The target is Methyltransferase-like 26 from Bilateria, possibly a single domain of it.

Target sequence: MLCAAAAERNKEPISSVLRDCIEPSRPLKALEISSGSGQHIVHFAQAFKNVTWQPSDVDVQSISSIQAYRNHLKLDNVKSAIHLDASQSWENWSGFEPDSLDIVINLNMIHISPIACTKGLFKGAGVILKPQGLLLTYGPYSVNGVITPQSNVDFDYSLRQRNPEWGLRDVSFLNSLAEENGLFLQKMVDMPANNKCLLFRKESQV

Starting minibinder: MRPDYDSMSSDELMARFRKILKRNPDPLMTKLFLLMLKVLQGKNPELRRRAIKIIEYGEANPGRRFTEEEIERFLRLLGA

Here is the predicted structure of the unmutated complex.
């Protein structure tokens, strides 16, 4: 089982945001894209028993870690981890149907992945979410072309040095991408460590 | 005829502004949209009043796009 210190620090703040968004009595279906170690999804599965969670990642070590957490904690509301490459067309995401999910979450992927992963995330979420379904993203972002505070400026620079395709994405750009895919930005929540939760909803078809 | 904007939730007000945004979804309007979202989800009653005035103006002039000068004025009114 893999353990990321950042995931341990932010799992409860993110869970608190989800608590304000999730109907506690209705059965819900959720997909996590790029689940990493699996620390977040098992935390959410313990907190939200009415939700069936589908973890996913591209990385074999991550998938093995997710499976180990799932087996160790014996969580019956967490499905087996699947391989999912967000940069690919949603039709290749292991058999999801349009308008079938209540929640899609993506944590700490957008700034440390090629832009194709972000574009795939929004396109796929726009299709597979039910009307009024939730896409939640978490990470550091710039807003209207400005990165704040200085620690996020430094982080953006370090990411670009590691891979020129990485870096903080702008909320204005993400909002435009959302609108292209039938999603709208409902809420921005400031989070510890200069991060944000961005809450997008799928438009009702009226 | 005139909606009771003061009784609306932040979500209702933002839904109305999203319709205004869709008239001319350009980068400057998107900048105003993000500032409107921040203001309406915050706790400052004076800024909320200003945001409502912007929505009221947009709805009183249906079909008309905000000019660049108007958007810049609205950004300043909201503290940008």
């Amino acid at each position: 089982m893999l353990c990321a210190a950042a995931a341990e620090r932010n799992k409860e703040p993110i869970s608190s945001v989800l608590r304000d968004c999730i109907e506690p009595s209705r059965p819900l279906k959720a997909l996590e894209i790029s689940s990493g170690s699996g620390q977040h999804i098992v935390h959410f599965a313990q907190a939200f028993k009415n939700v069936t969670w589908q973890p996913s990642d591209v990385d074999v070590q991550s998938i093995s870690s997710i499976q180990a957490y799932r087996n160790h904690l014996k969580l019956d509301n967490v499905k087996s981890a699947i391989h999912l490459d967000a940069s690919q067309s949603w039709e290749n995401w292991s058999g999801f149907e349009p308008d079938s999910l209540d929640i899609v979450i993506n944590l700490n992927m957008i700034h440390i992945s090629p832009i194709a992963c972000t574009k795939g995330l929004f396109k796929g979420a726009g299709v597979i979410l039910k009307p009024q379904g939730l896409l939640l993203t978490y990470g550091p972002y710039s807003v209207n072309g400005v990165i704040t505070p200085q620690s996020n400026v430094d982080f953006d620079y370090s990411l670009r040095q590691r891979n020129p395709e990485w870096g903080l994405r702008d909320v204005s750009f993400l909002n435009s991408l959302a609108e292209e895919n039938g999603l709208f930005l409902q809420k921005m929540v400031d989070m510890p460590a200069n991060n944000k939760c961005l809450l997008f909803r799928k438009e009702s078809q009226v | 005829m005139r909606p009771d904007y003061d009784s609306m939730s932040s979500d209702e007000l933002m839904a109305r502004f999203r319709k205004i945004l869709k008239r001319n979804p350009d980068p400057l309007m998107t900048k105003l949209f993000l500032l409107m979202l921040k203001v309406l989800q915050g706790k400052n009653p004076e800024l909320r009043r200003r945001a409502i005035k912007i929505i009221e103006y947009g709805e009183a002039n249906p079909g008309r796009r905000f000019t660049e000068e108007e958007i810049e004025r609205f950004l300043r009114l909201l503290g940008a």

All structures and changes in binding described here come from computation, and none has been measured.

Q: What does T30M do in the binder's second helix?

A: It is predicted to be advantageous, and the mutant becomes the running best. Thr30 touches only the target's Ser172, whereas Met30 also reaches Asn175 and Ser176 along the same target helix. A longer, flexible side chain probably covers this surface better. Elsewhere, the binder's Arg18 gains salt bridges to the target's Glu179 and Glu203, while its Leu37 loses contact with the target's Met188.

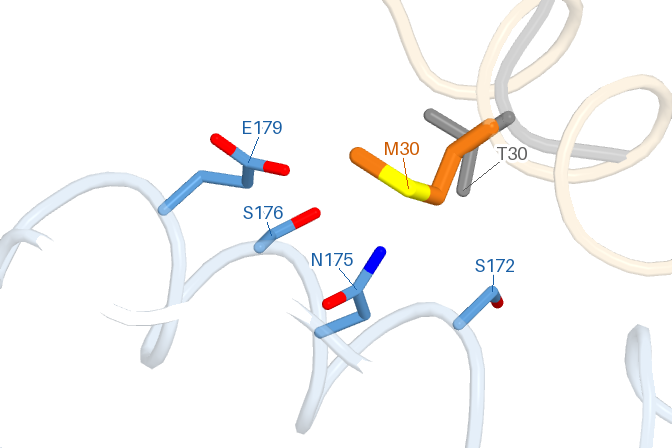
T30M beside the target's Ser172, Asn175, Ser176 and Glu179, with the old side chain in gray, the new one in orange and target residues in blue. Here and below, any dashes link polar atoms that lie close in one sampled model; some don't hold up in repeat predictions, and the text doesn't count them.

Q: How does Y57F, in the binder's third helix, fare?

A: The prediction is that it is tolerated, with no real change, so the running best stays. Neither Tyr57 nor Phe57 makes a lasting contact with the target, which probably explains why removing the hydroxyl matters little.

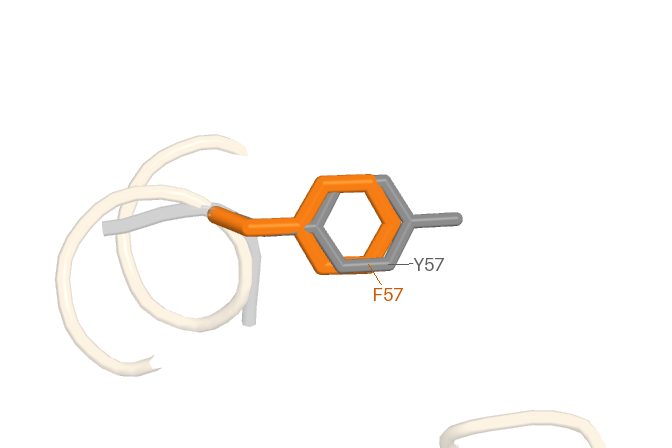
Y57F, with no target residue near enough to be shown.

Q: What about L37F, in the binder's second helix?

A: This mutation is predicted to be severely damaging and is dropped. Leu37 rests against Leu185 and Gln186 on a target strand, and Phe37 keeps these contacts and adds Lys187. However, the binder's Gln41 loses its packing against Lys187, and its Lys31 loses a backbone hydrogen bond to the target's Asn144. The larger ring may push the helix out of its preferred position.

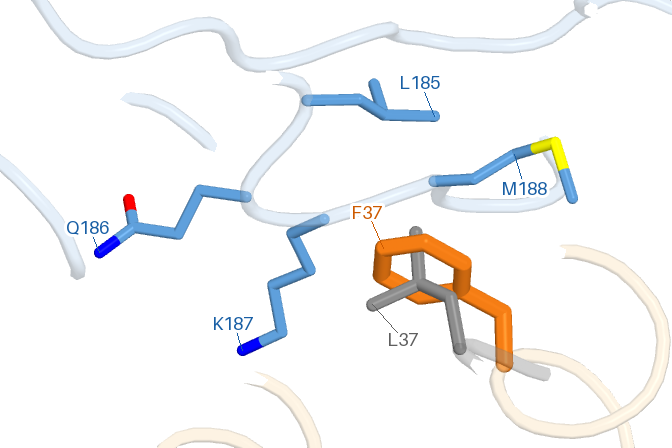
L37F with the target's Leu185, Gln186, Lys187 and Met188.

Q: What happens with F33M, one helical turn earlier?

A: It is predicted to be damaging, and Phe33 stays. The ring lies against the target's Asn175, which methionine only grazes. The binder's Arg18 also loses its salt bridges to the target's Glu179 and Glu203. A broad, rigid ring seems to fill this spot better than a slender chain.

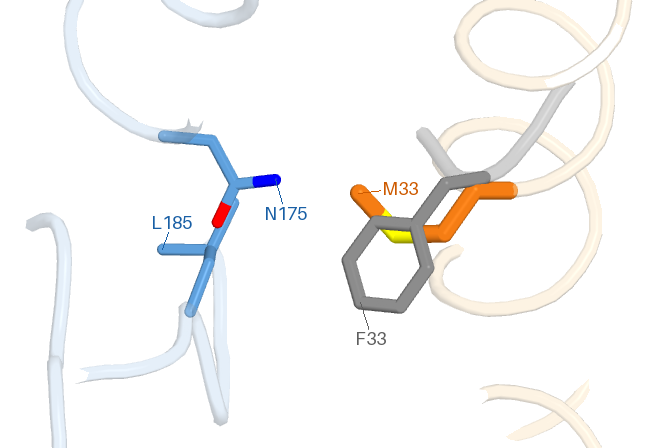
F33M near the target's Asn175 and Leu185.

Q: What comes of Q41F, further along the same binder helix?

A: The mutant is predicted to be heavily damaging and is set aside. Gln41 lies against the target's Lys187 and hydrogen bonds to the backbone of Met188. Phenylalanine's side chain cannot form that bond, though the mutant's placement on the target is too uncertain to describe new contacts.

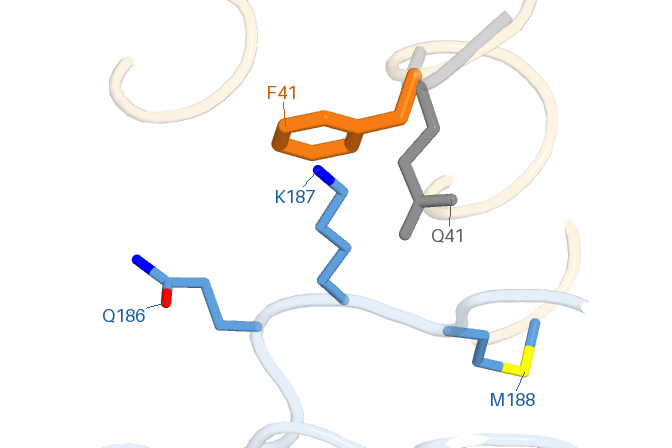
Q41F overlaid on the earlier design's pose, with the target's Gln186, Lys187 and Met188.

Q: And Q41L?

A: It too is predicted to be severely damaging, so Gln41 remains. Again, no reliable bound arrangement emerges. Leucine is close to glutamine in size, which suggests that both mutants suffer from losing the polar amide that can pair with the target's backbone, and that bulk alone is not the cause.

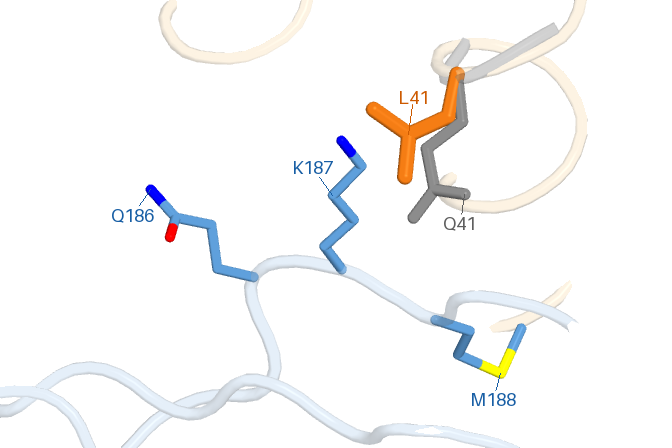
Q41L overlaid on the earlier design's pose, beside the target's Gln186, Lys187 and Met188.

Q: How does the binder respond to F33Y?

A: The change is predicted to be advantageous and joins T30M in the running best. Tyr33 keeps the ring's contact with the target's Asn175 and adds a hydrogen bond to the backbone of Leu185. The hydroxyl probably anchors the ring to the target strand. Nearby, the binder's Leu37 regains the target's Met188, and its Met30 trades Ser172 for Glu179.

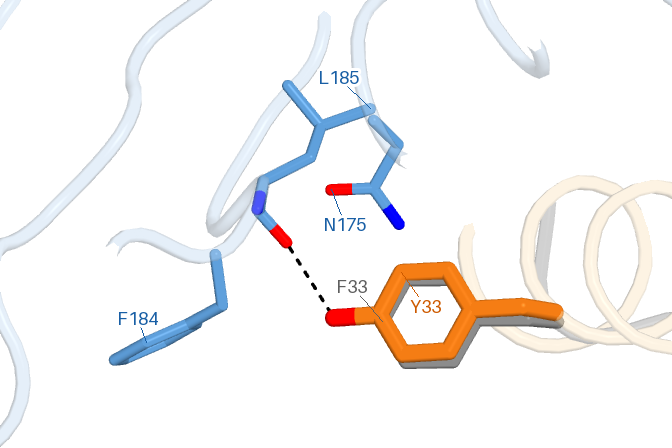
F33Y with the target's Asn175, Phe184 and Leu185.

Q: What does L21K do in the binder's first helix?

A: It is predicted to be advantageous, and is carried forward with T30M/F33Y. Leu21 merely leans against the target's Glu179, while Lys21 forms a salt bridge with it. A positive charge is likely a better partner for this acidic side chain than a hydrocarbon is. The binder's Met30 shifts back from Glu179 to Ser172.

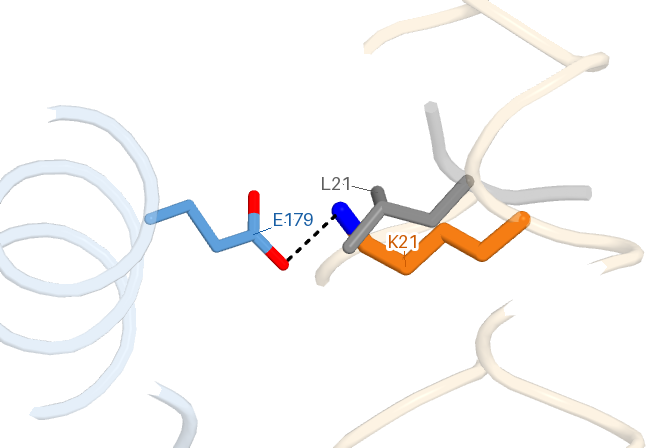
L21K next to the target's Glu179.

Q: What is the effect of L34F, in the binder's second helix?

A: The predicted effect is strongly damaging, so Leu34 is kept. Leucine sits against the target's Val171 and Ser172, and Phe34 additionally reaches Val143, Asn144 and Leu185. Yet the binder's Met30 loses the target's Ser176, and its Leu37 loses Met188. The ring may crowd the site, gaining neighbors at the expense of the surrounding fit.

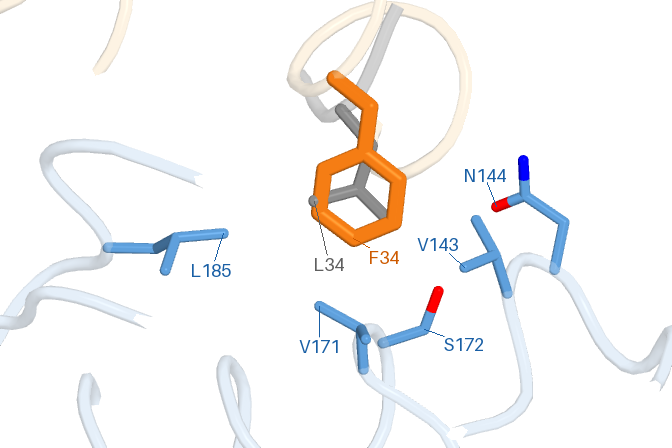
L34F among the target's Val143, Asn144, Val171, Ser172 and Leu185.

Q: How does L37R turn out?

A: It is predicted to be very damaging and is discarded. In the running best, the binder's Leu37 lies along the target strand from Leu185 to Met188, whereas the arginine mutant cannot be placed with confidence. A long, charged side chain probably fits poorly between the hydrophobic Leu185 and Met188.

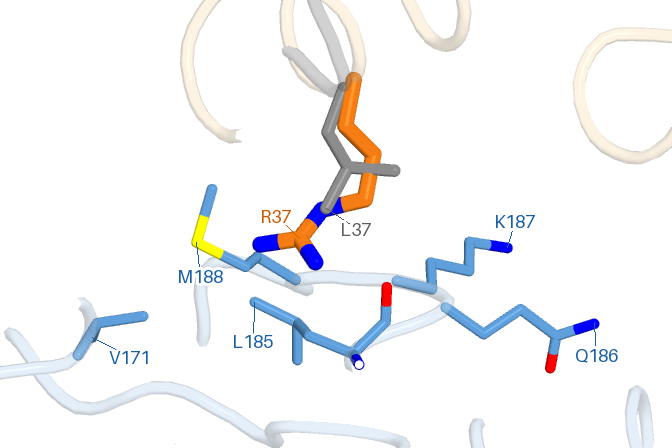
L37R overlaid on the earlier design's pose, with the target's Val171 and Leu185 through Met188.

Q: What about L37W at the same position?

A: Tryptophan is also predicted to be severely damaging, and Leu37 stays. Leucine's fit along the target strand gives way to an uncertain binding arrangement. Phenylalanine, arginine and tryptophan are all larger than leucine, so limited room is a plausible common explanation.

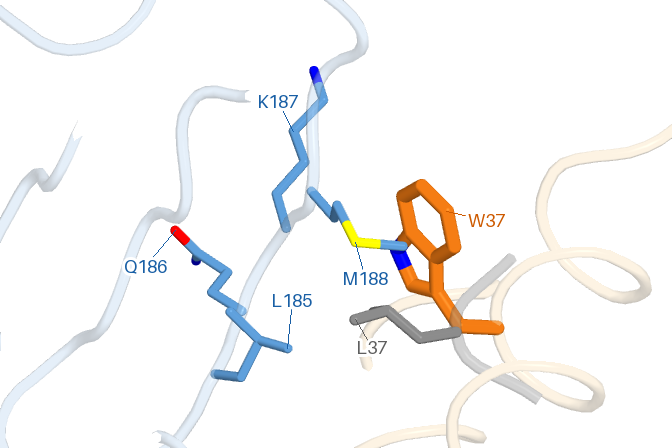
L37W with the target's Leu185, Gln186, Lys187 and Met188.

Q: What happens when M30T restores the binder's original residue?

A: The reversal is predicted to be damaging, so Met30 is retained. Thr30 holds on to the target's Ser172 but loses Asn175 and Ser176. The binder's Tyr33 picks up packing against Asn175, apparently without making up the difference. Methionine's reach seems to matter even with Lys21 and Tyr33 in place.

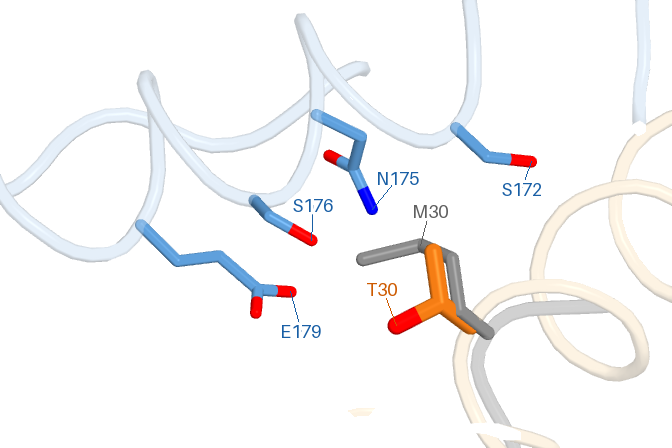
M30T beside the target's Ser172, Asn175, Ser176 and Glu179.

Q: How does R18A, in the binder's first helix, compare?

A: It is predicted to be tolerated, scarcely differing from the running best, which keeps Arg18. Both arginine and alanine touch the target's Phe184, and arginine has no steady salt bridge at this stage, so its charge appears dispensable. The binder's Asp11 gains contacts with the target's Gln186 and Lys187, perhaps offsetting losses along the binder's second helix.

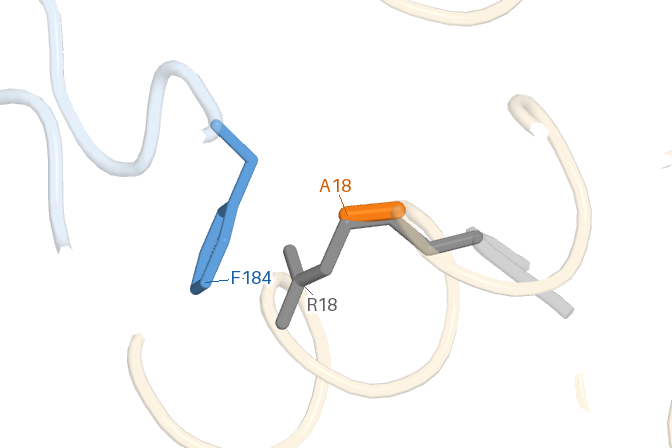
R18A next to the target's Phe184.

Q: And R18V?

A: Valine is predicted to be damaging and is not adopted. It still touches the target's Phe184, but the binder's Leu37 loses the target's Gln186 and Met188. Since alanine is tolerated, lost length or charge is an unlikely cause. Valine branches close to the backbone and suits helices less well than alanine or arginine, which may be the reason.

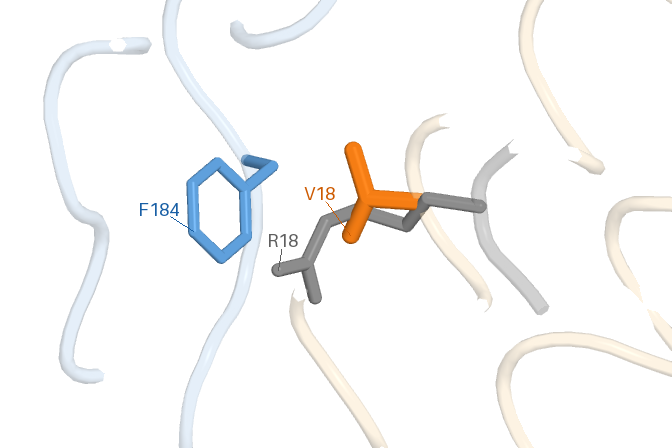
R18V next to the target's Phe184.

Q: What does L34Y do?

A: It is predicted to be severely damaging, leaving the running best unchanged. The binder's Tyr34 gives up leucine's contacts with the target's Val171 and Ser172 and touches Val143 and Met188 instead. As with phenylalanine, an aromatic ring seems too bulky to settle where leucine does.

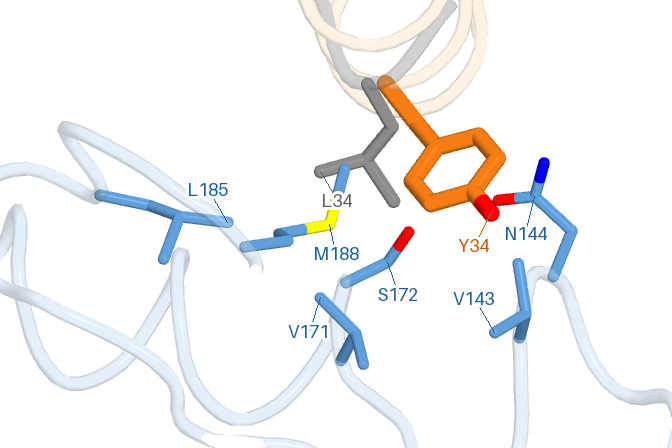
L34Y among the target's Val143, Asn144, Val171, Ser172, Leu185 and Met188.

Q: Which design is best overall?

A: L21K/T30M/F33Y is predicted to be highly advantageous relative to the starting design, and its interface is modelled with confidence.

Final sequence: MRPDYDSMSSDELMARFRKIKKRNPDPLMMKLYLLMLKVLQGKNPELRRRAIKIIEYGEANPGRRFTEEEIERFLRLLGA

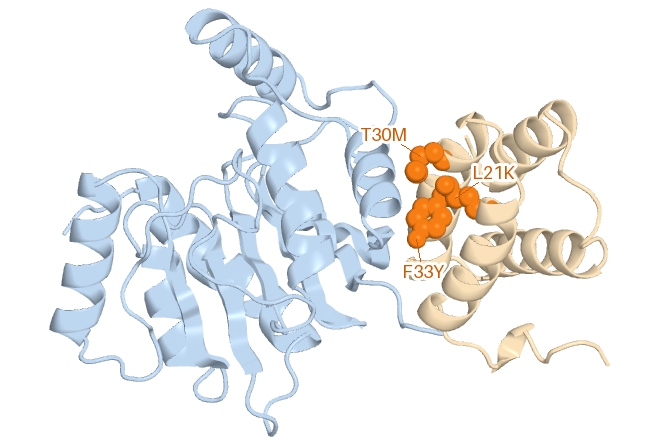
The final complex, with the target in pale blue, the binder in pale orange and side chains that differ from the start as orange spheres.

Q: What does this target want from a binder?

A: The predictions favor a binder whose second helix lies across the target's helix from Val171 to Glu179 and its strand from Phe184 to Met188. On that binder helix, they favor leucine at 34 against Val171 and Ser172, and leucine at 37 along the strand. Position 30 does better with methionine's long reach to Asn175 and Ser176. Tyr33 and Gln41 offer polar groups that can hydrogen bond to the strand's backbone.

On the binder's first helix, the predictions favor lysine at 21 opposite the target's Glu179, and accept arginine or alanine at 18 beside its Phe184. They argue against aromatic rings at 34 and 37, arginine at 37, hydrophobic replacements for Gln41, methionine at 33 and valine at 18. Overall, they favor a snug fit with well-placed polar partners over extra bulk.